The target was a cyclic nucleotide-binding domain-containing protein from a Candidatus Woesearchaeota archaeon: MQGLFEFIFEEPSERQLRQEIHKTILFNNLTSKELRLVSQKVSVRTFTKGQHVFFEGDAGSALYLILKGSIHIVWHSEGKIIPVTKLSQGMFFGELALVEDLPRSASAVVLEDATLAFLFRHDVEKLVHYHPKVGNKLLWNLSKVLARRLRAMNDRARRP

The starting binder was a nanobody, numbered here sequentially along its chain: QVQLVESGGGLVQAGGSLRLSCGASGTTFIFDLMGWYRQASGKQRELVASIISDGITTYADSVKGRFTISRDNAKNTVYLQMNSLKPEDTAVYYCKAAFAFGSFPIAYWGQGTQVTVSS

Folding the sequences together gives this model.
């Protein structure tokens, strides 16, 4: 609770976090009050090059947003790490863990020293339950992201 | 439907060269990953080389220095230049292409092309 000091000061890192998440499609239509609520549920961690954010086969539990740096989505083959794609600042991944309980189908490995924001499934479930206006916005925005990704996959068929 | 079509396989003597090509059809997007795998008779399919859209490459140790992967994003095509071929390179070579939504990759495989290296 920021209580008695809320109107006096906010920590610069907390303001910066809210500004960064507000830029994303998942959070871009949240009010300042709603952003503060969501950011209180968000964890932030730094990673160095070569660290795994998660491994293929891990239980999925969190959505990740890249605040700084970059990530490879990779597969493993006979002791080799095979990059599939690069994800950069402002991109998010792992969002399917918010709506389904399936193992990760690839690993995420830090390519350039990175700062990631985490939003765990159980915190999203609490937001939906206790703060339905925010929860509705988040679920709707997630649906838009998934629809856009599905359309990109299916609607890129070559024209005659 | 996305289809991957390999070409350039065949019979070659040890020490020789071949150039494999794989073109993608049924899509207008550029794949994140394109690459080559091979499967020798009685063995598991193994990575040969891969390349992502920004040019980062990965090679199996057994082919490093002899094989070169490249891609032409405008043609949605990946190439494998195979030099100094050895009998142990004999295998069916498969094209692979993939893209990912976040951390969820989707892969496609070609039908394969036979490479046979005779001594």
């Amino acid at each position: 609770m920021q209580g008695l000091f809320e109107f006096i000061f906010e920590e610069p890192s907390e303001r910066q976090l809210r500004q960064e998440i507000h830029k994303t499609i998942l959070f871009n239509n949240l009010t300042s009050k709603e952003l503060r609520l969501v950011s209180q549920k968000v964890s932030v961690r730094t990673f160095t090059k070569g660290q795994h954010v998660f491994f293929e086969g891990d239980a999925g539990s969190a959505l990740y947003l890249i605040l700084k740096g970059s990530i490879h989505i990779v597969w493993h083959s006979e002791g080799k790490i095979i990059p599939v794609t690069k994800l950069s600042q402002g991109m998010f991944f792992g969002e399917l863990a918010l709506v389904e309980d399936l193992p990760r189908s690839a690993s995420a490995v830090v390519l350039e020293d990175a700062t990631l924001a985490f939003l765990f499934r159980h915190d999203v479930e609490k937001l939906v339950h206790y703060h339905p206006k925010v929860g509705n916005k988040l679920l709707w925005n997630l649906s838009k992201v998934l629809a856009r990704r599905l359309r990109a996959m299916n609607d890129r068929a070559r024209r005659p | 439907q996305v289809q991957l079509v390999e070409s350039g396989g065949g019979l070659v003597q040890a020490g020789g060269s071949l150039r494999l090509s794989c073109g993608a059809s049924g899509t207008t997007f550029i794949f994140d990953l394109m690459g080559w795998y091979r499967q020798a008779s009685g063995k598991q399919r193994e990575l040969v080389a891969s390349i992502i859209s920004d040019g980062i490459t990965t090679y199996a140790d057994s082919v490093k220095g002899r094989f070169t992967i490249s891609r032409d994003n405008a043609k949605n095509t990946v190439y494998l230049q195979m030099n100094s071929l050895k009998p142990e390179d004999t295998a069916v070579y498969y094209c692979k292409a993939a893209f990912a939504f976040g951390s969820f990759p989707i892969a496609y495989w070609g039908q394969g092309t036979q490479v046979t290296v005779s001594s």

Let's begin with the site. The target offered a largely hydrophobic strand surface around Trp75, Ile82 and Val84, which met the binder's CDR1, CDR2 and framework. The binder's CDR3 reached from there toward the target's Phe93 and Gly94, and to a helix bearing Arg149 and Met153.

All the structures and binding effects here were computed, and none should be taken as an experimental result. Each variant was made from, and compared with, the best design so far, which we'll call the template.

## Position 33

L33E gave a large predicted loss. In CDR1, Leu33 had rested against the target's Trp75, Ile82 and Val84, whereas the glutamate variant could not be placed reliably. Burying a charge among those hydrophobic side chains was probably too costly.

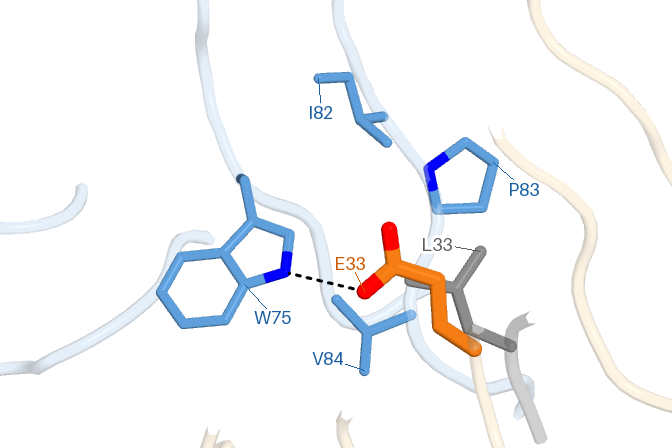
L33E beside the target's Trp75, Ile82 and Val84, with the old side chain gray, the new one orange and target residues blue. In every panel, a dashed line is a polar contact in that particular model; the text goes by what most predictions agree on, which may be fewer bonds.

## Position 103

With S103L, predicted binding was sharply reduced. Ser103 in CDR3 had touched the target's Ile73 and Phe93 and hydrogen-bonded to its Gly94 backbone. Leucine cannot make that side-chain bond, which may explain why no convincing complex emerged.

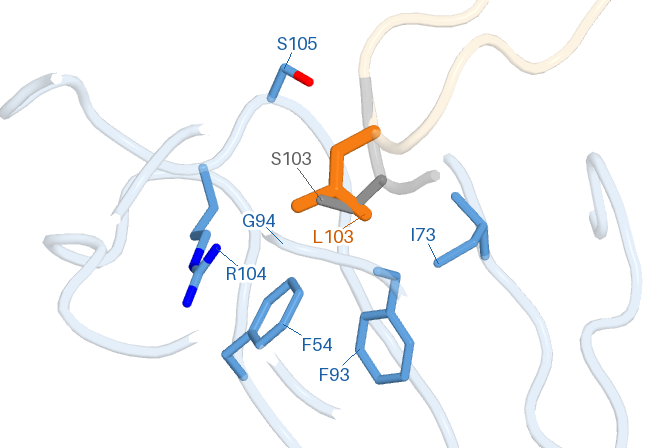
S103L near the target's Ile73, Phe93 and Gly94.

## Positions 32 and 105

The predicted effect of D32L+P105M was strongly negative. Asp32 in CDR1 had contacted the target's Thr85, and Pro105 in CDR3 its Trp75 and Ala106. The new binding mode was uncertain, and either a lost polar group or a loosened loop could have been responsible.

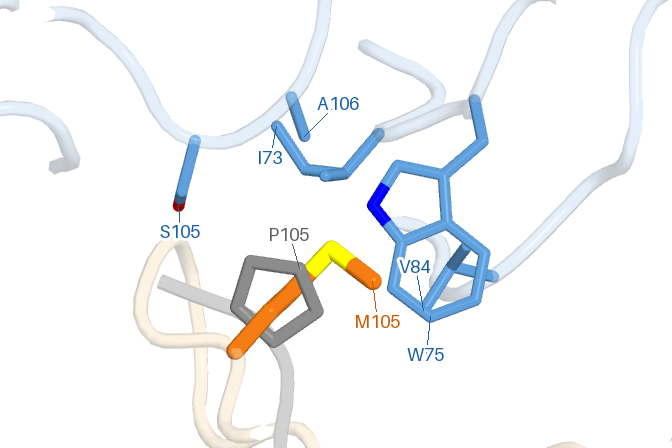
P105M near the target's Trp75 and Ala106.

## Positions 99 and 104

F99K+F104Y brought a predicted gain and became the template. Within CDR3, Lys99 gave up phenylalanine's contact with the target's Met153, while Tyr104 kept an aromatic ring against its Leu96 and Ser105. The binder's Phe29 also left the target's Arg156. These contacts did not explain the gain, and neither mutation was tested alone.

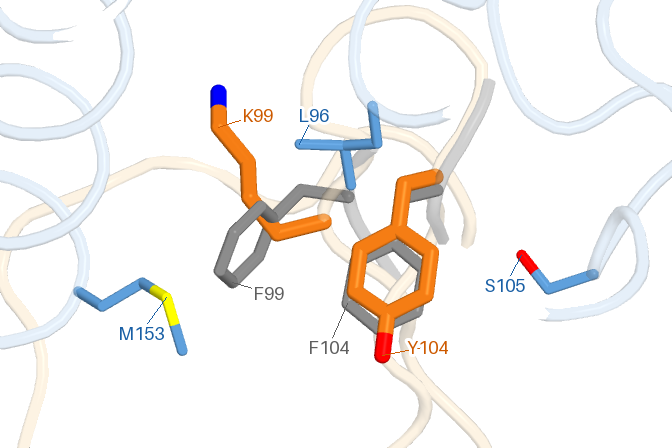
F99K and F104Y with the target's Leu96, Ser105 and Met153.

## Positions 102 and 103

For G102D+S103Y, the predicted loss was large. Gly102 had only grazed the target, close to its Ile73, Leu87 and Phe93, and Ser103 had supplied the bond to the target's Gly94. No dependable pose was found, perhaps because two larger residues crowded this part of CDR3.

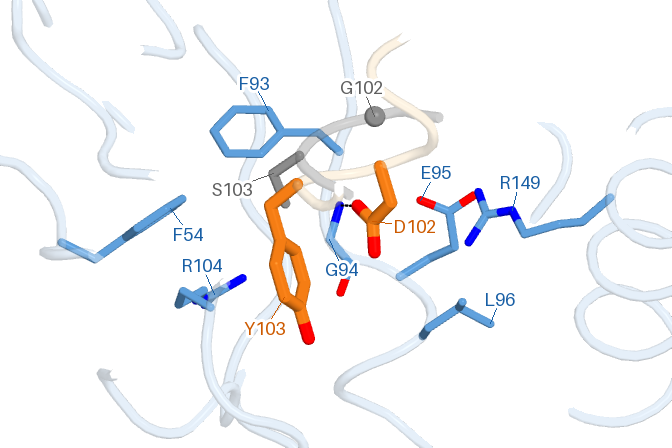
G102D and S103Y near the target's Phe93, Gly94 and Arg149.

## Positions 103 and 104

S103Y+Y104T reduced predicted binding. Tyr103 reached the target's Phe54 and hydrogen-bonded to its Arg104, but lost the bond to its Gly94. The smaller Thr104 scarcely reached the target's Leu96 and Ser105. Either loss might have outweighed the new contacts.

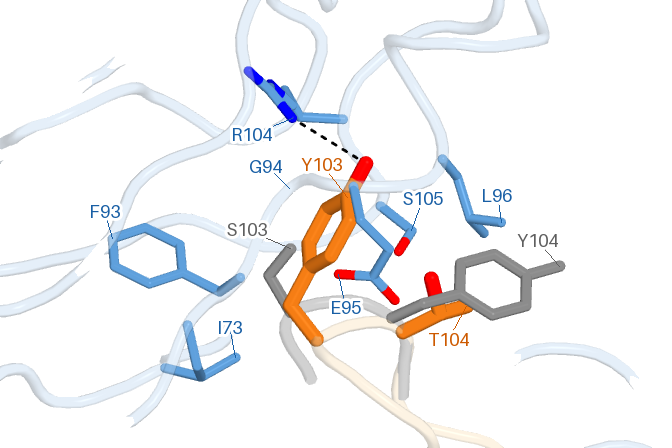
S103Y and Y104T among the target's Gly94, Leu96, Arg104 and Ser105.

## Position 105

P105Y had a negative predicted effect. Tyrosine kept proline's contact with the target's Ala106 but not with its Trp75. The binder's Ala98 also lost the target's Trp75, and Tyr104 lost the target's Ser105, suggesting that the compact, rigid proline had helped shape CDR3.

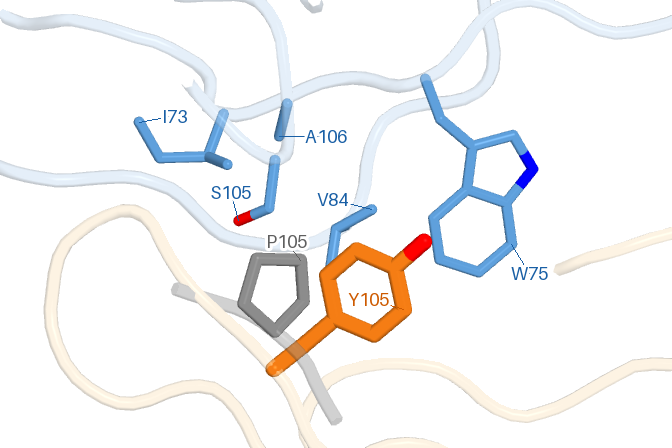
P105Y beside the target's Trp75 and Ala106.

## Position 33 again

Predicted binding was improved by L33F, which was carried forward. Phenylalanine met the same target residues as leucine, Trp75, Ile82 and Val84, although the binder's Tyr104 slipped off the target's Leu96. A broader hydrophobic side chain plausibly covered the patch better, consistent with the earlier glutamate result.

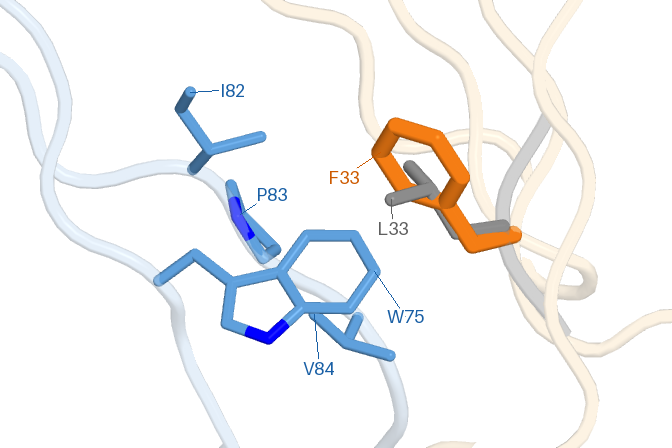
L33F against the target's Trp75, Ile82 and Val84.

## Positions 59 and 98

Y59R+A98P produced a large predicted loss. Tyr59 in CDR2 had only brushed the target's Lys80, while Ala98 in CDR3 had sat against its Trp75. With no trustworthy pose, we could only speculate that arginine repelled the lysine or that proline distorted the loop.

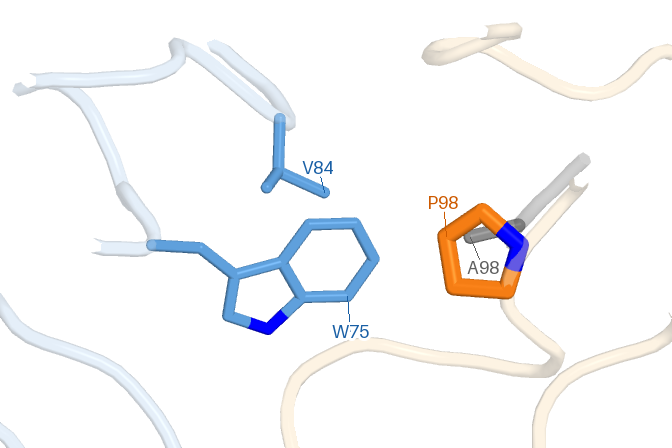
A98P near the target's Trp75 and Val84, with the variant laid onto the template's pose.

## Positions 26 and 59

G26D+Y59W left predicted binding essentially unchanged, so the template stayed. Asp26 in CDR1 lost glycine's faint contact with the target's Arg156, and Trp59, like tyrosine, only skimmed its Lys80. Both positions seemed peripheral, though the binder's Thr28 lost a hydrogen bond to the target's Asp155.

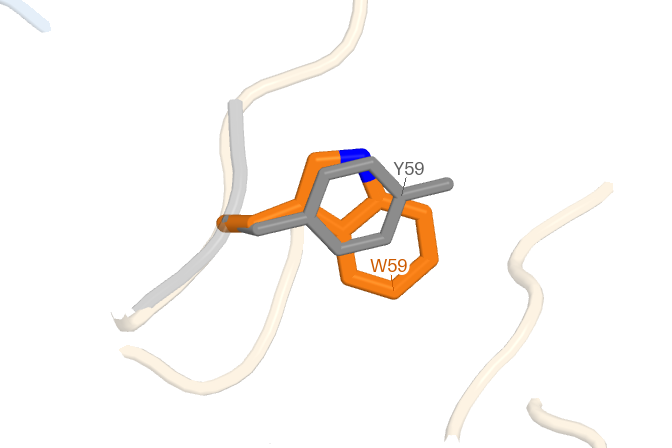
Y59W, with no target residue close enough to be drawn.

## Positions 98 and 108

Under A98M+Y108L, predicted binding fell steeply. Met98 touched the target's Val84 as well as Trp75, but the binder's Phe33 lost that tryptophan and Pro105 lost the target's Ala106. Position 108 in CDR3 made no consistent contact before or after. Crowding by methionine was a plausible cause, though it was not isolated.

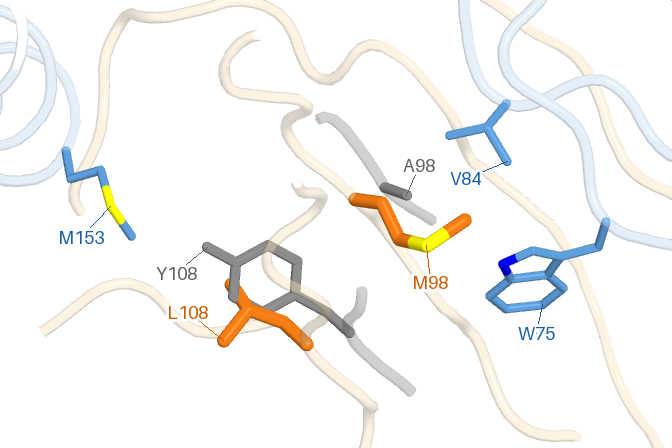
A98M and Y108L with the target's Trp75, Val84 and Met153.

## Position 56

I56S was neutral for predicted binding and was not kept. Ile56 in CDR2 had lain just within reach of the target's His72 and Pro83, and serine made no lasting contact. Hydrophobic bulk apparently contributed little at this edge.

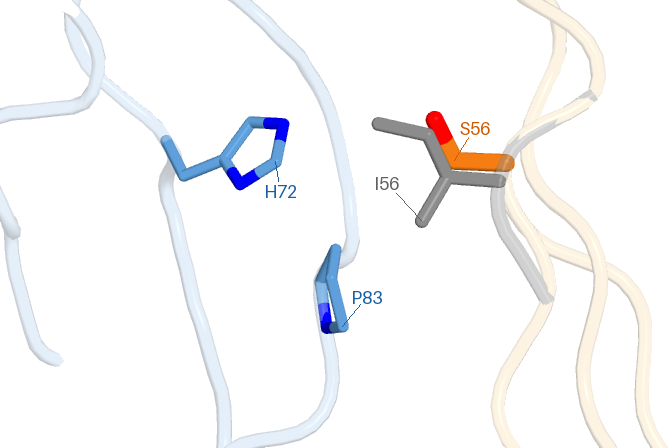
I56S near the target's His72 and Pro83.

## Positions 101 and 106

A predicted loss followed F101L+I106G, both in CDR3. Leu101 still touched the target's Arg149 and Met153, but lacked Phe101's contact with Ala152 and its backbone hydrogen bond to Arg149. Gly106 gave up isoleucine's contact with the target's Met153. Thinner coverage of the helix probably outweighed the new contacts that the binder's Tyr104 made elsewhere.

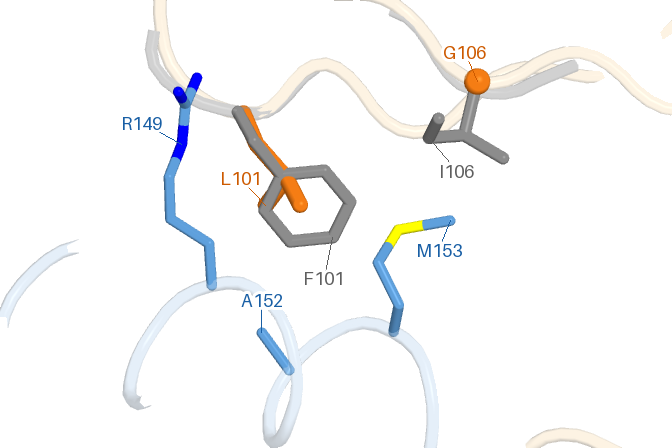
F101L and I106G beside the target's Arg149, Ala152 and Met153.

## Position 29

F29L made no appreciable difference to predicted binding and was set aside. Phe29 in CDR1 had grazed the target's Ala152 and Asp155, whereas leucine settled against its Met153. The binder's Lys99 and Phe101 gained helix contacts, but Asp32 lost a hydrogen bond to the target's Thr85, so the effects may have cancelled.

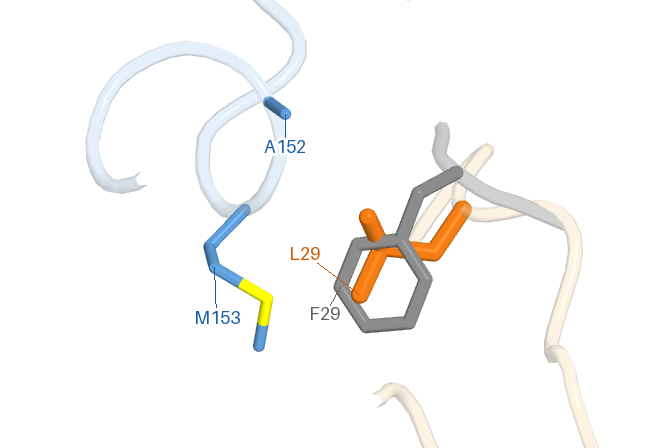
F29L near the target's Ala152 and Met153, with the old binder laid onto the new pose.

## Positions 26 and 103

The predicted effect of G26P+S103T was negative. Pro26 made closer contact with the target's Arg156 and reached its Arg159. Thr103 added contact with the target's Phe54 but, despite retaining a hydroxyl, lost the bond to its Gly94. That loss may have mattered, though proline could also have contributed.

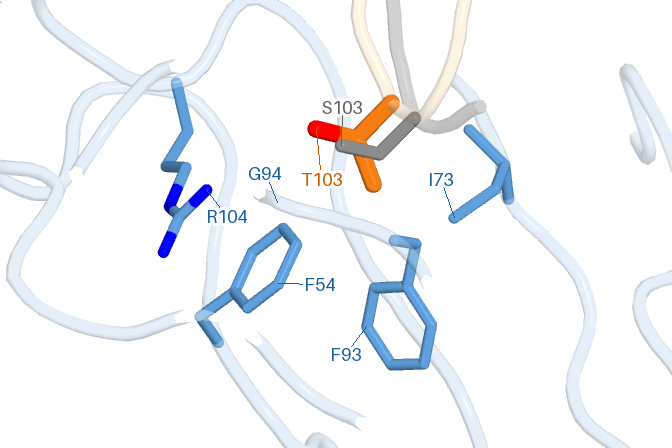
S103T among the target's Phe54, Phe93 and Gly94.

## Positions 56 and 103

I56S+S103D improved predicted binding and became the template. Asp103 preserved the bond to the target's Gly94, added contact with its Phe54 and formed a salt bridge with its Arg104, despite the like charge of Glu95 nearby. Ser56 now touched the target's Pro83, and the binder's Asp54 gained a hydrogen bond to the target's His72. Since I56S alone had been neutral, aspartate probably drove the gain.

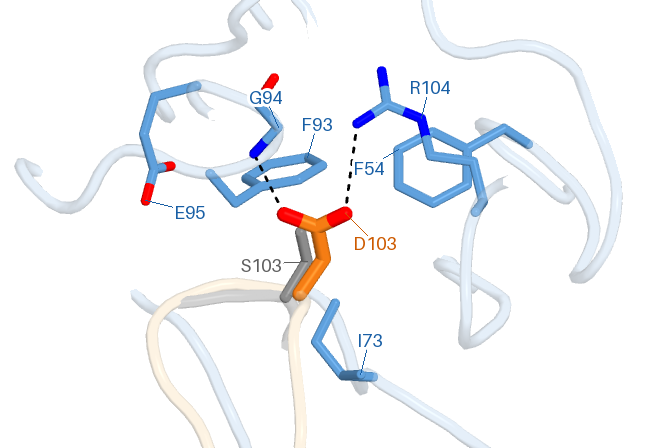
S103D with the target's Gly94, Glu95 and Arg104.

## Position 54

D54L led to a large predicted loss. Asp54 in CDR2 had hydrogen-bonded to the target's His72 and lain against its Lys86. Leucine lost the bond and hardly met the lysine, while the binder's Ile52 lost the target's Thr85. An acidic group seemed better suited to these polar neighbours.

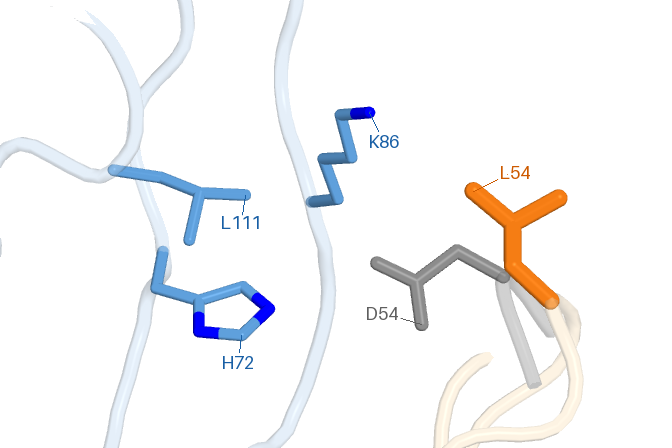
D54L near the target's His72 and Lys86.

## What the predictions favored

The best design overall combined L33F+I56S+F99K+S103D+F104Y. Its predicted binding was much improved over the start, and its interface was modelled with confidence.

Its sequence was: QVQLVESGGGLVQAGGSLRLSCGASGTTFIFDFMGWYRQASGKQRELVASIISDGSTTYADSVKGRFTISRDNAKNTVYLQMNSLKPEDTAVYYCKAAKAFGDYPIAYWGQGTQVTVSS

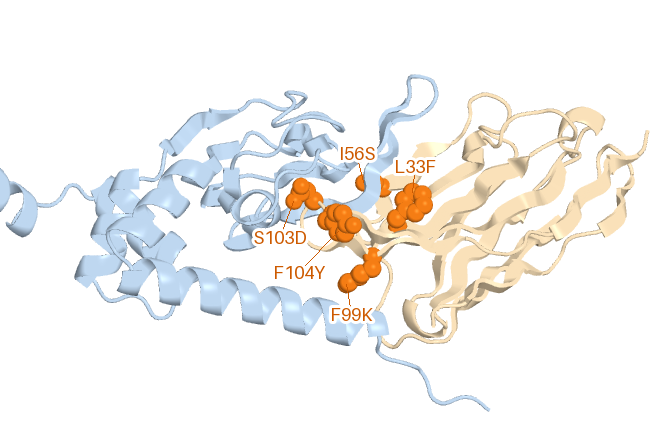
The final complex, with the target pale blue, the binder pale orange and side chains that differ from the start as orange spheres.

So what did this target want? The predictions favored a large hydrophobic residue at binder position 33, covering the target's Trp75, Ile82 and Val84, with compact Ala98 and Pro105 alongside. They favored aspartate at 103, bonding to the target's Gly94 and pairing with its Arg104, and aspartate at 54, facing its His72 and Lys86. With less certainty, since the mutations came in pairs, they supported an aromatic ring at 104 against the target's Leu96, and Phe101 and Ile106 over its Met153.

They argued against an acidic residue at 33, leucine at 54 or 103, and replacing Pro105. More tentatively, they disfavored added bulk at 98 or 102 and any residue at 103 that gave up the bond to the target's Gly94.